# Building a binder against Verrucomicrobiaceae dihydrofolate reductase

Target, dihydrofolate reductase from Verrucomicrobiaceae: MLLTLIAAIDENRLLADARGIPWKLPRDTAHFREYTADKWLLLGRTTYEEMRGWFRTGHMPLVLSSRCGWDPEIGRVVSSVPQAIAMAEAAGQTELVCIGGGQVFAAALPYATKLLITRVHARIESQGRPVYFPHWDDSQWEDVIIWQQPADAEHALSFALHAMTRR

Starting binder, the first lead: SEEELRELLYEAFEELVRERFPELGMEPLSEEEIEELFEEFENNYDDDEYDEDEDEAAFERRQVAFEIFAEAMHKYDEALAAYLKSQ

Co-folded model of the target and the binder:
């Protein structure tokens, strides 16, 4: 079974700050919505709360949390990444897609088989409360650029989608 | 035993922290800080709410330490599985 981490990061691995996502890239947004459609999703409680109302029929959120007495309105709580993987496998899923945030990406990375990373070609200065994607070892990953988007009327920044598979 | 596995996890975590922090140009963690973070991460394995009193540099150091903890945890999942297969 595949465990895929999907994220958009700047050149310093910034995912978000106090503004939320510090760029507007419609092609990346469309990519994210398309890739995550009908998938089981691994995410943290904070990310789940920020995305209330975003989930659609076909999504199955698995929320990584140790908090007692909290249950998501949609989906289930899991206590570990291996538990999430086991649940997805038992349900006949071939892919589990991790959508963040920073700590959940870090917890999932050792188990990840694929990284699907939008690399935004900028170094964004954080406006407080930064969240970063975890460090990874390039020697462990085969990196292929799937497509590139130059800056244009709808995209103030250029970016590229990288598909990375564990060697 | 569970205690033996926990001690191996701690030793792996400590070794990786001491190796990785200098490689990233970060201030090293004291023995006390390493113990405190290990206990915190051991009991919390999810996204935490942002601490408004924690500065950004401290948050980044804690986040990197958690990356290392997750790596150490994964090492044990593999070791435990290998042990059970050998039974």

Every structure and every binding outcome below is a computed prediction; none comes from a laboratory measurement.

## The acidic loop and the start of helix 3

The first mutant carries D48S and Y50D, both in the binder's acidic loop. Applied to the current lead, the pair is predicted to be binding-neutral, and the lead stays as it is. D48 only grazes the target's T46 and Q103, and S48 still grazes Q103. Y50 lies against the target's R129; D50 stays there and adds a salt bridge. The likely reason for the even result is that an acid can replace an aromatic ring beside a positively charged arginine.

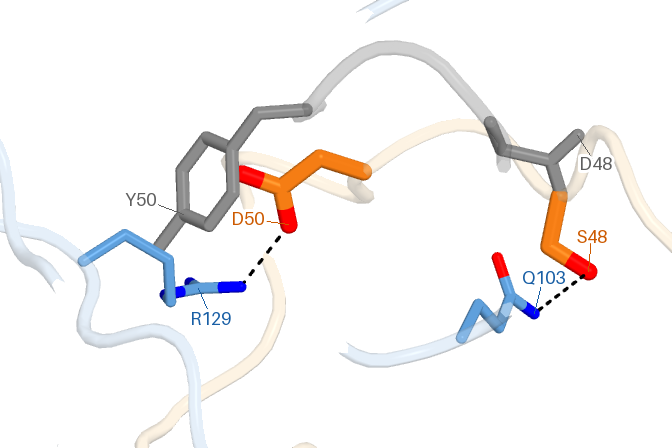
D48S and Y50D in close-up, with the old side chains in gray, the new ones in orange and the target's Q103 and R129 in blue. Each close-up shows one of several predicted models, with close polar atoms joined by dashes; only those that persist from model to model count as bonds in the text.

Next come N43L, in helix 2, and E56G, at the start of helix 3. It is this pair that is being evaluated, and the resulting binder is predicted to be as tight a binder of the target as the current lead, which is kept. N43 has only a marginal touch on the target's S66, and L43 has no lasting contact. Neither E56 nor G56 holds the target at all. With so little at stake at either position, a flat result is unsurprising.

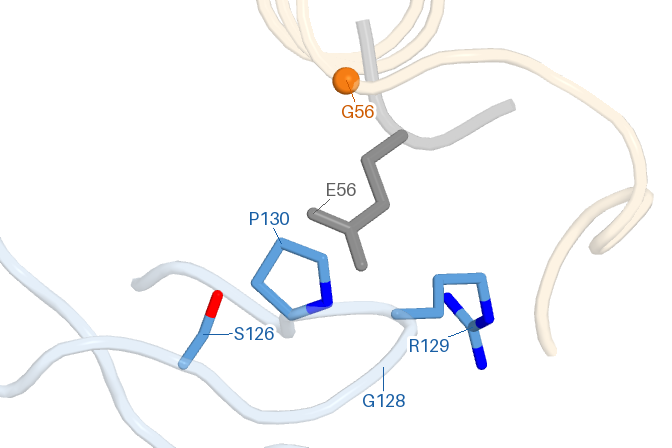
E56G in close-up, with the target's S126, G128, R129 and P130.

## Helix 3 against the target's helices

A70I and H74W sit on the face of helix 3 that meets the target's A107, P110 and Y111. In the presence of both, predicted binding to the target appears greatly diminished, and the lead is unchanged. A70 rests on A107, while H74 hydrogen-bonds to the backbone of P110 and lies against P110 and Y111. The mutant has no reliable predicted placement, so its new contacts cannot be read. Both replacements are larger, and crowding is a plausible cause, though the pair cannot be separated.

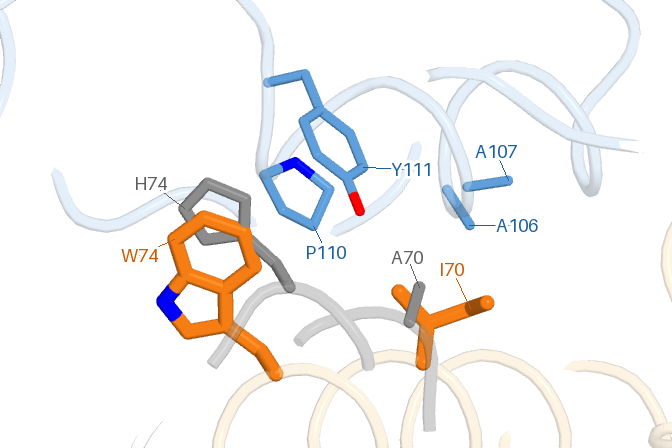
A70I and H74W in close-up, with the target's A106, A107, P110 and Y111.

The following mutant combines D47Y in the loop with R62Q and H74R in helix 3. Following these mutations, the binder is predicted to bind the target far more weakly, and the lead stands. D47 packs against the target's G44 and hydrogen-bonds to the backbone of G101; R62 merely grazes Q103; H74 has the P110 and Y111 contacts already described. Again the predicted placement is too uncertain to interpret. D47Y trades a small acid for a bulky ring and H74R brings in a longer, charged chain, so either may contribute.

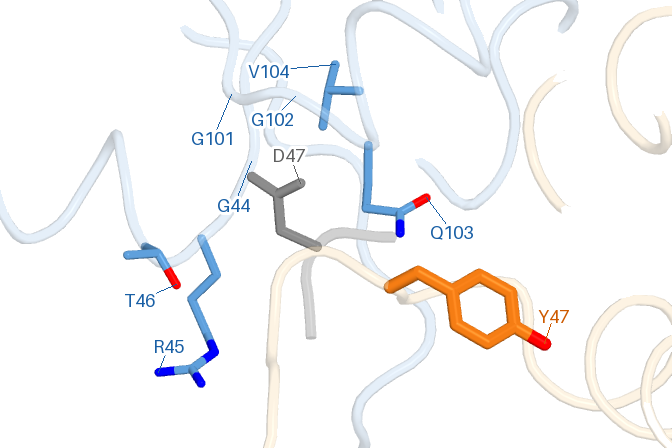
D47Y in close-up, with the target's G44, R45, T46, G101, G102, Q103 and V104.

## From the R129 loop back to the acidic loop

E56R and R62K are both in helix 3. Of the two, the current lead and this variant, the better predicted binder of the target is neither, so the lead is retained. E56 has no lasting contact, whereas R56 hydrogen-bonds to the target's S126 and Y132 and packs on P130. R62's slight touch on Q103 disappears with K62. Elsewhere, H74 loses its hydrogen bond to the backbone of P110. The long arginine finds polar partners, but that loss may offset what it gains.

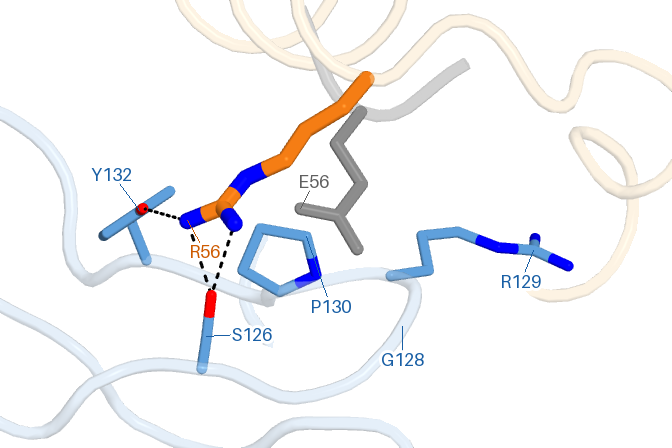
E56R in close-up, with the target's S126, G128, R129, P130 and Y132.

M73Q, also in helix 3, is tested alone. Applied to the current lead, it is predicted to favor binding, and the M73Q design becomes the new lead. M73 has only a faint touch on the target's Y111, and Q73 has no lasting contact. The new contacts lie elsewhere: D47 hydrogen-bonds to T46 through its backbone and to T47 through its side chain, and F59 packs on V131. Nothing at position 73 itself explains the improvement.

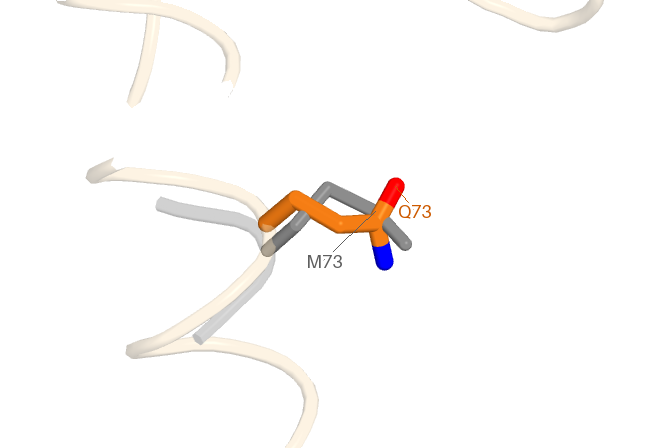
M73Q in close-up, with no target residue close enough to be drawn.

D48E returns to the acidic loop. It is this single mutation that is being evaluated, and the resulting binder is predicted to be a looser binder of the target than the current lead, which is kept. In this lead, D48 is well engaged: it packs on the target's G101 and V131 and hydrogen-bonds to the backbone of G102 and Q103. E48 only skims T46, and the binder's L24 also loses its contact with H135. The charge is unchanged, so the longer side chain is the likely problem.

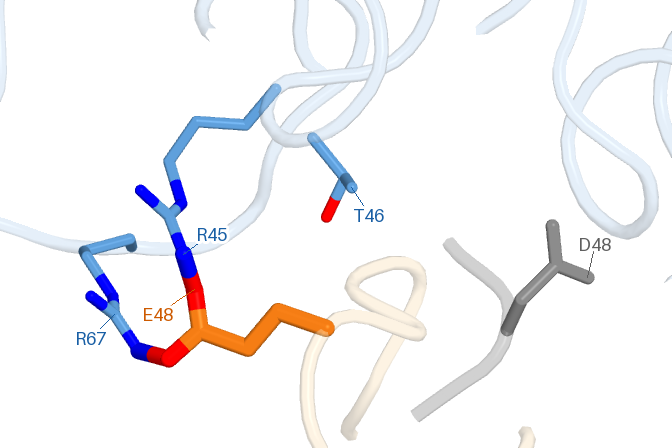
D48E in close-up, with the old binder laid onto the new pose and the target's R45, T46 and R67.

Q63Y is in helix 3, facing the target's P130 to Y132 stretch. In the presence of Q63Y, predicted binding to the target appears greatly diminished, and the lead holds. Q63 hydrogen-bonds to the backbone of both P130 and Y132. Y63 keeps the bond to Y132 and packs on that residue, but loses the one to P130. L24 also leaves H135, and E56 loses its contacts with G128 and P130. The bulk of tyrosine probably disturbs the surrounding fit.

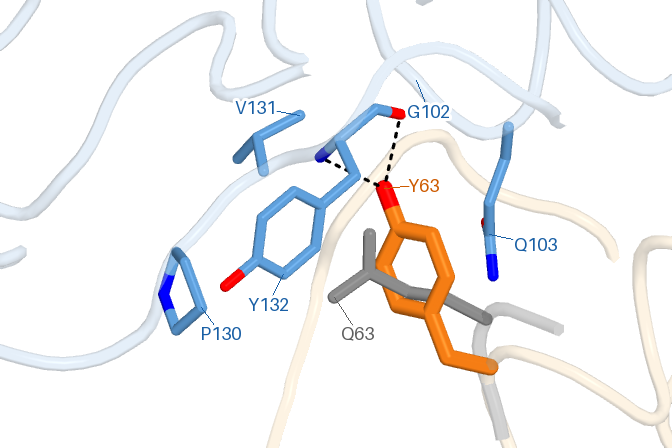
Q63Y in close-up, with the target's G102, Q103, P130, V131 and Y132.

## Loop and helix together

D47Y appears again, now alongside A70L. Following the two mutations, the binder is predicted to bind the target more weakly, and the lead remains. D47 packs on G44, G101 and V104 and hydrogen-bonds to T46, T47 and the backbone of G101 and Q103. Y47 only packs, on L64, S65, Q103 and V104. L70 sits more firmly on A106 and A107 than A70 does, yet the whole pose shifts. Losing a small acid's hydrogen bonds is a reasonable suspect, but A70L may share the blame.

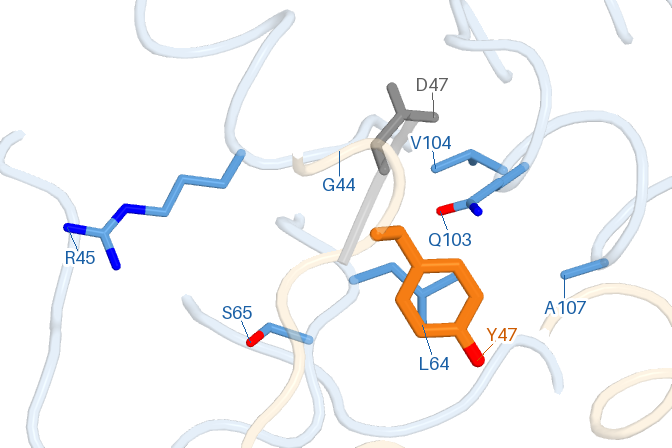
D47Y in close-up, with the target's G44, R45, L64, S65, Q103, V104 and A107.

V64L is a modest change in helix 3, near the target's H135. Of the two, the current lead and the V64L variant, the better predicted binder of the target is neither, so the lead is not replaced. V64 and L64 both only brush H135, although the binder's E67 now packs on that histidine. Leucine is just slightly larger and equally greasy, which fits the lack of change.

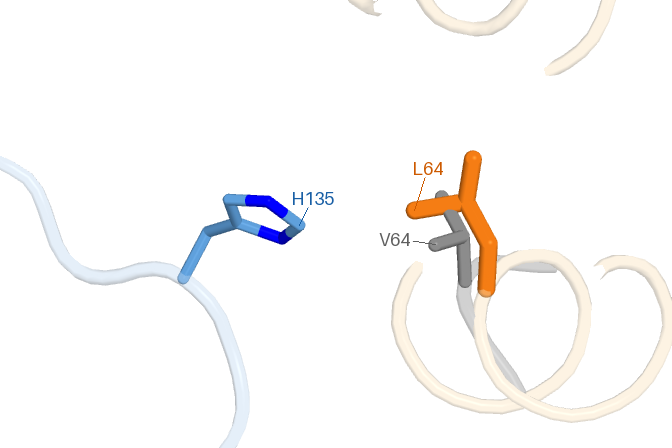
V64L in close-up, with the target's H135.

E60D shortens an acidic side chain in helix 3. Applied to the current lead, it is predicted to disfavor binding, and the lead is unchanged. E60 packs on the target's Y132, and D60 does not reach it. A70 and Y45 both gain packing on A107, but L24 loses H135 and E56 loses G128 and P130. The shorter side chain probably accounts for the lost Y132 contact; the wider losses are harder to trace to it.

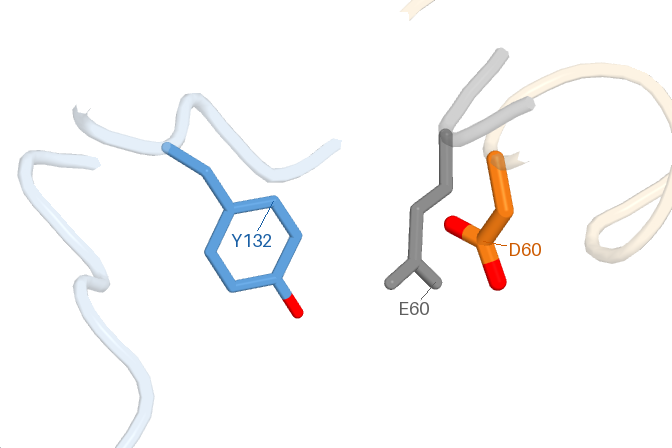
E60D in close-up, with the target's Y132.

D48L and F59M change the loop and helix 3 together. It is this pair that is being evaluated, and the resulting binder is predicted to be a looser binder of the target than the current lead, which stays. D48's hydrogen bonds to the backbone of G102 and Q103 give way to simple packing of L48 on Q103. F59 packs on P130 and V131, while M59 has no lasting contact. Leucine cannot form the side-chain hydrogen bonds that aspartate can, a likely cost, but F59M may matter too.

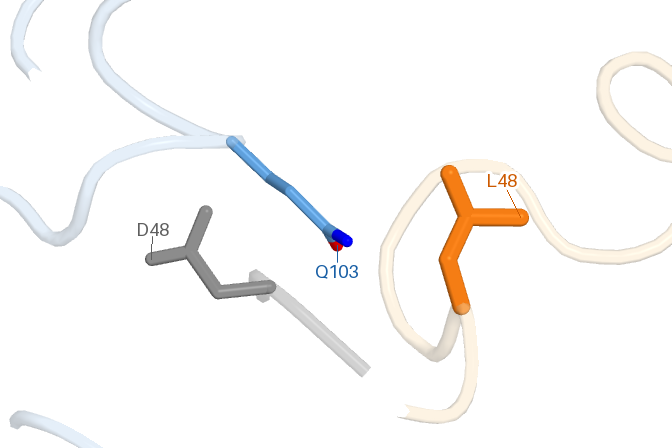
D48L in close-up, with the old binder laid onto the new pose and the target's Q103.

## Aromatic contacts around L64, R129 and H135

Three mutations arrive together: L24Y in helix 1, Y45F in the loop and V64L in helix 3. In their presence, predicted binding to the target appears enhanced, and the triple mutant becomes the new lead. Y24 stays packed on H135, as L24 was. Y45 packs on L64; F45 adds Q103 and V104 and keeps its backbone bonded to S66. A greasier ring plausibly suits L64 and V104. V64L is neutral by itself in the previous lead, so the gain more likely involves L24Y, Y45F or the combination.

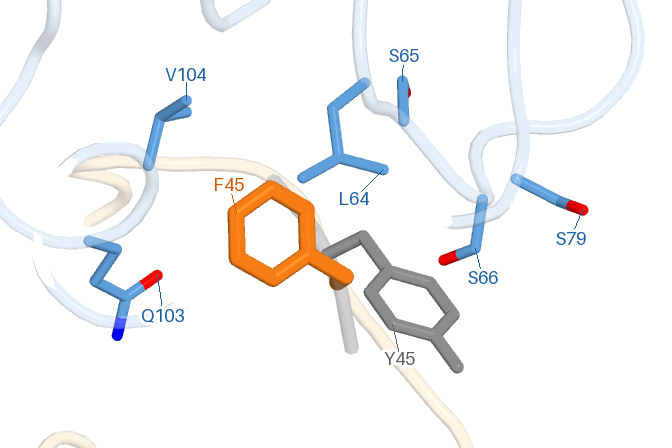
Y45F in close-up, with the target's L64, S65, S66, S79, Q103 and V104.

F59Y and E78K are both in helix 3. Following them, the binder is predicted to bind the target as strongly as before, and the lead is kept. F59 packs on R129 and V131. Y59 keeps R129, gives up V131 and hydrogen-bonds to the backbone of P130. Neither E78 nor K78 has a lasting contact. E60 loses Y132, and Q63 loses its bond to P130. Tyrosine's added polar group seems to exchange one contact for another.

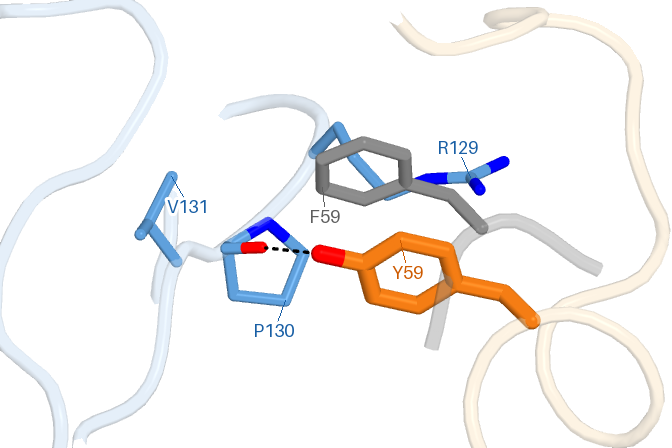
F59Y in close-up, with the target's R129, P130 and V131.

E56H and A70V are also helix 3 mutations. Of the two, the current lead and this variant, the better predicted binder of the target is the current lead, by a wide margin. E56 packs on P130; H56 keeps that contact, adds R129 and hydrogen-bonds to the backbone of G128. A70 lightly touches A106, A107 and P110, while V70 packs on A107 alone. Since position 56 gains contacts, valine's extra bulk is the likelier culprit, though this is not isolated.

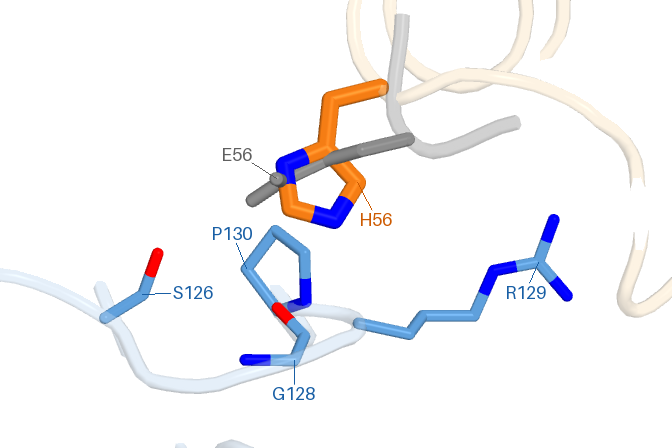
E56H in close-up, with the target's S126, G128, R129 and P130.

F59Y returns with L9K, a helix 1 mutation. Applied to the current lead, the pair is predicted to favor binding, and this design becomes the new lead. Neither L9 nor K9 touches the target. Y59 makes the same exchange as before, V131 for the backbone of P130. A70 now packs on A107 and P110, and D77 packs on Y111. The contacts do not show whether L9K, F59Y or the two together bring the gain.

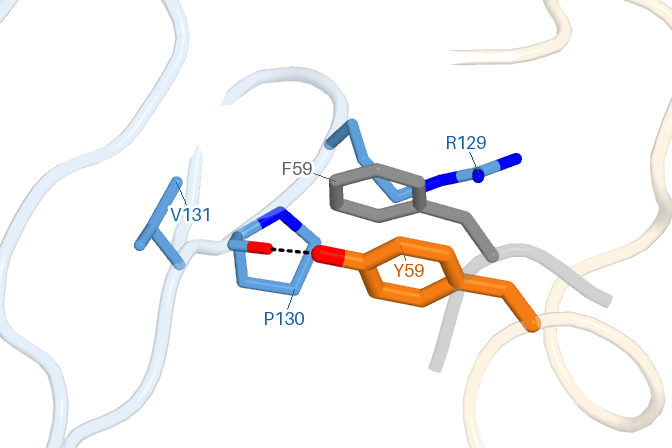
F59Y in close-up, now alongside L9K, with the target's R129, P130 and V131.

## Helix 3 revisited, and the far side of helix 1

Y24W, Y50W and A70T touch three parts of the interface at once. It is this trio that is being evaluated, and the resulting binder is predicted to be a far looser binder of the target than the current lead, which stands. W24 still packs on H135 and W50 on R129. T70 hydrogen-bonds to the backbone of A106 but loses P110, and Y59 loses both R129 and P130. Added bulk is a common thread, but no one mutation can be singled out.

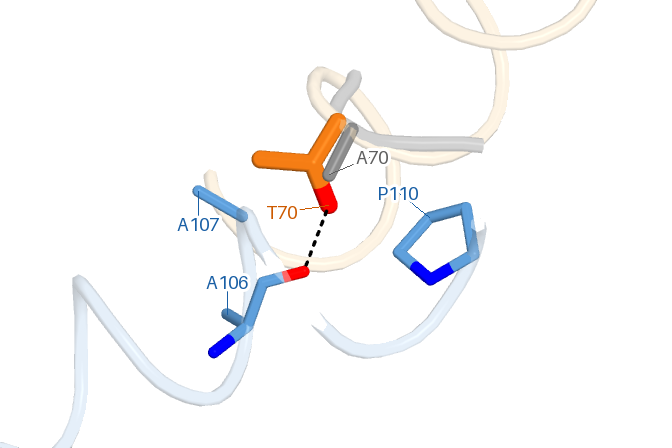
A70T in close-up, with the target's A106, A107 and P110.

A12L is in helix 1, away from the target. In its presence, predicted binding to the target appears unaffected, and the lead does not change. Neither A12 nor L12 has a lasting contact, which fits the flat result.

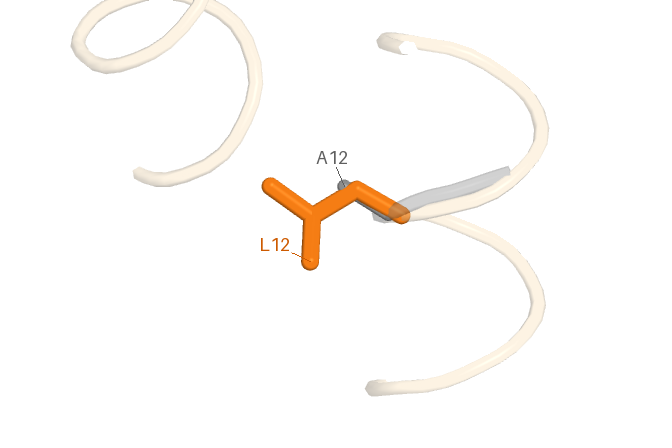
A12L in close-up, with no target residue close enough to be drawn.

## The best design and what this target wants

The best design is the lead that carries M73Q, L24Y, Y45F, V64L, L9K and F59Y, and it is predicted to bind far better than the starting binder.

Best design: SEEELRELKYEAFEELVRERFPEYGMEPLSEEEIEELFEEFENNFDDDEYDEDEDEAAYERRQLAFEIFAEAQHKYDEALAAYLKSQ

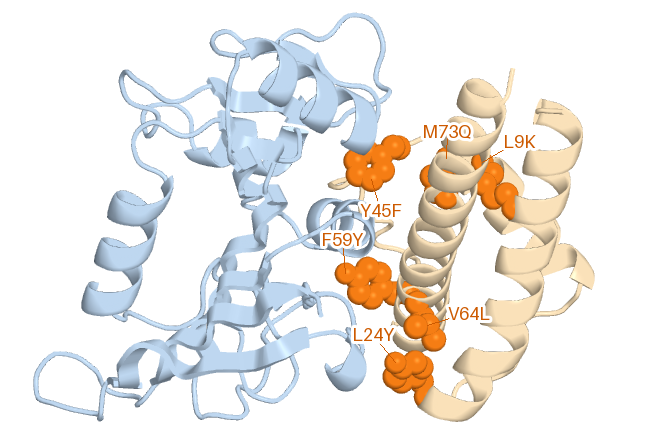
The whole final complex, with the target in pale blue, the binder in pale orange and the side chains that differ from the start as orange spheres.

The predictions favor a small residue at position 70, against the target's A107 and P110. Isoleucine, leucine, valine and threonine all accompany losses there, though always with other mutations. H74 beside it is best kept: it pairs with the backbone of P110 and packs on Y111, and both tryptophan and arginine coincide with large losses, again in company.

In the loop, short acids suit the target's G44 to T47 and G101 to Q103 stretches. D47Y appears in two weaker mutants, never alone. D48 matters once it is engaged: glutamate alone weakens predicted binding, although serine, paired with Y50D, is tolerated in the starting design, where D48 does little. At position 45, a greasy aromatic ring fits L64 and V104.

Around R129 to Y132, Q63 and E60 should stay, since Q63Y and E60D each cost predicted binding alone. The E60 contact with Y132 is not essential, however, as the best design lacks it. Position 59 accepts phenylalanine or tyrosine, and methionine appears only in a weaker pair. Near H135, leucine or tyrosine at position 24 keeps contact.

Away from the interface, M73Q helps for reasons the contacts do not reveal, while A12L changes nothing. The main thing to avoid is added bulk where helix 3 lies close to the target.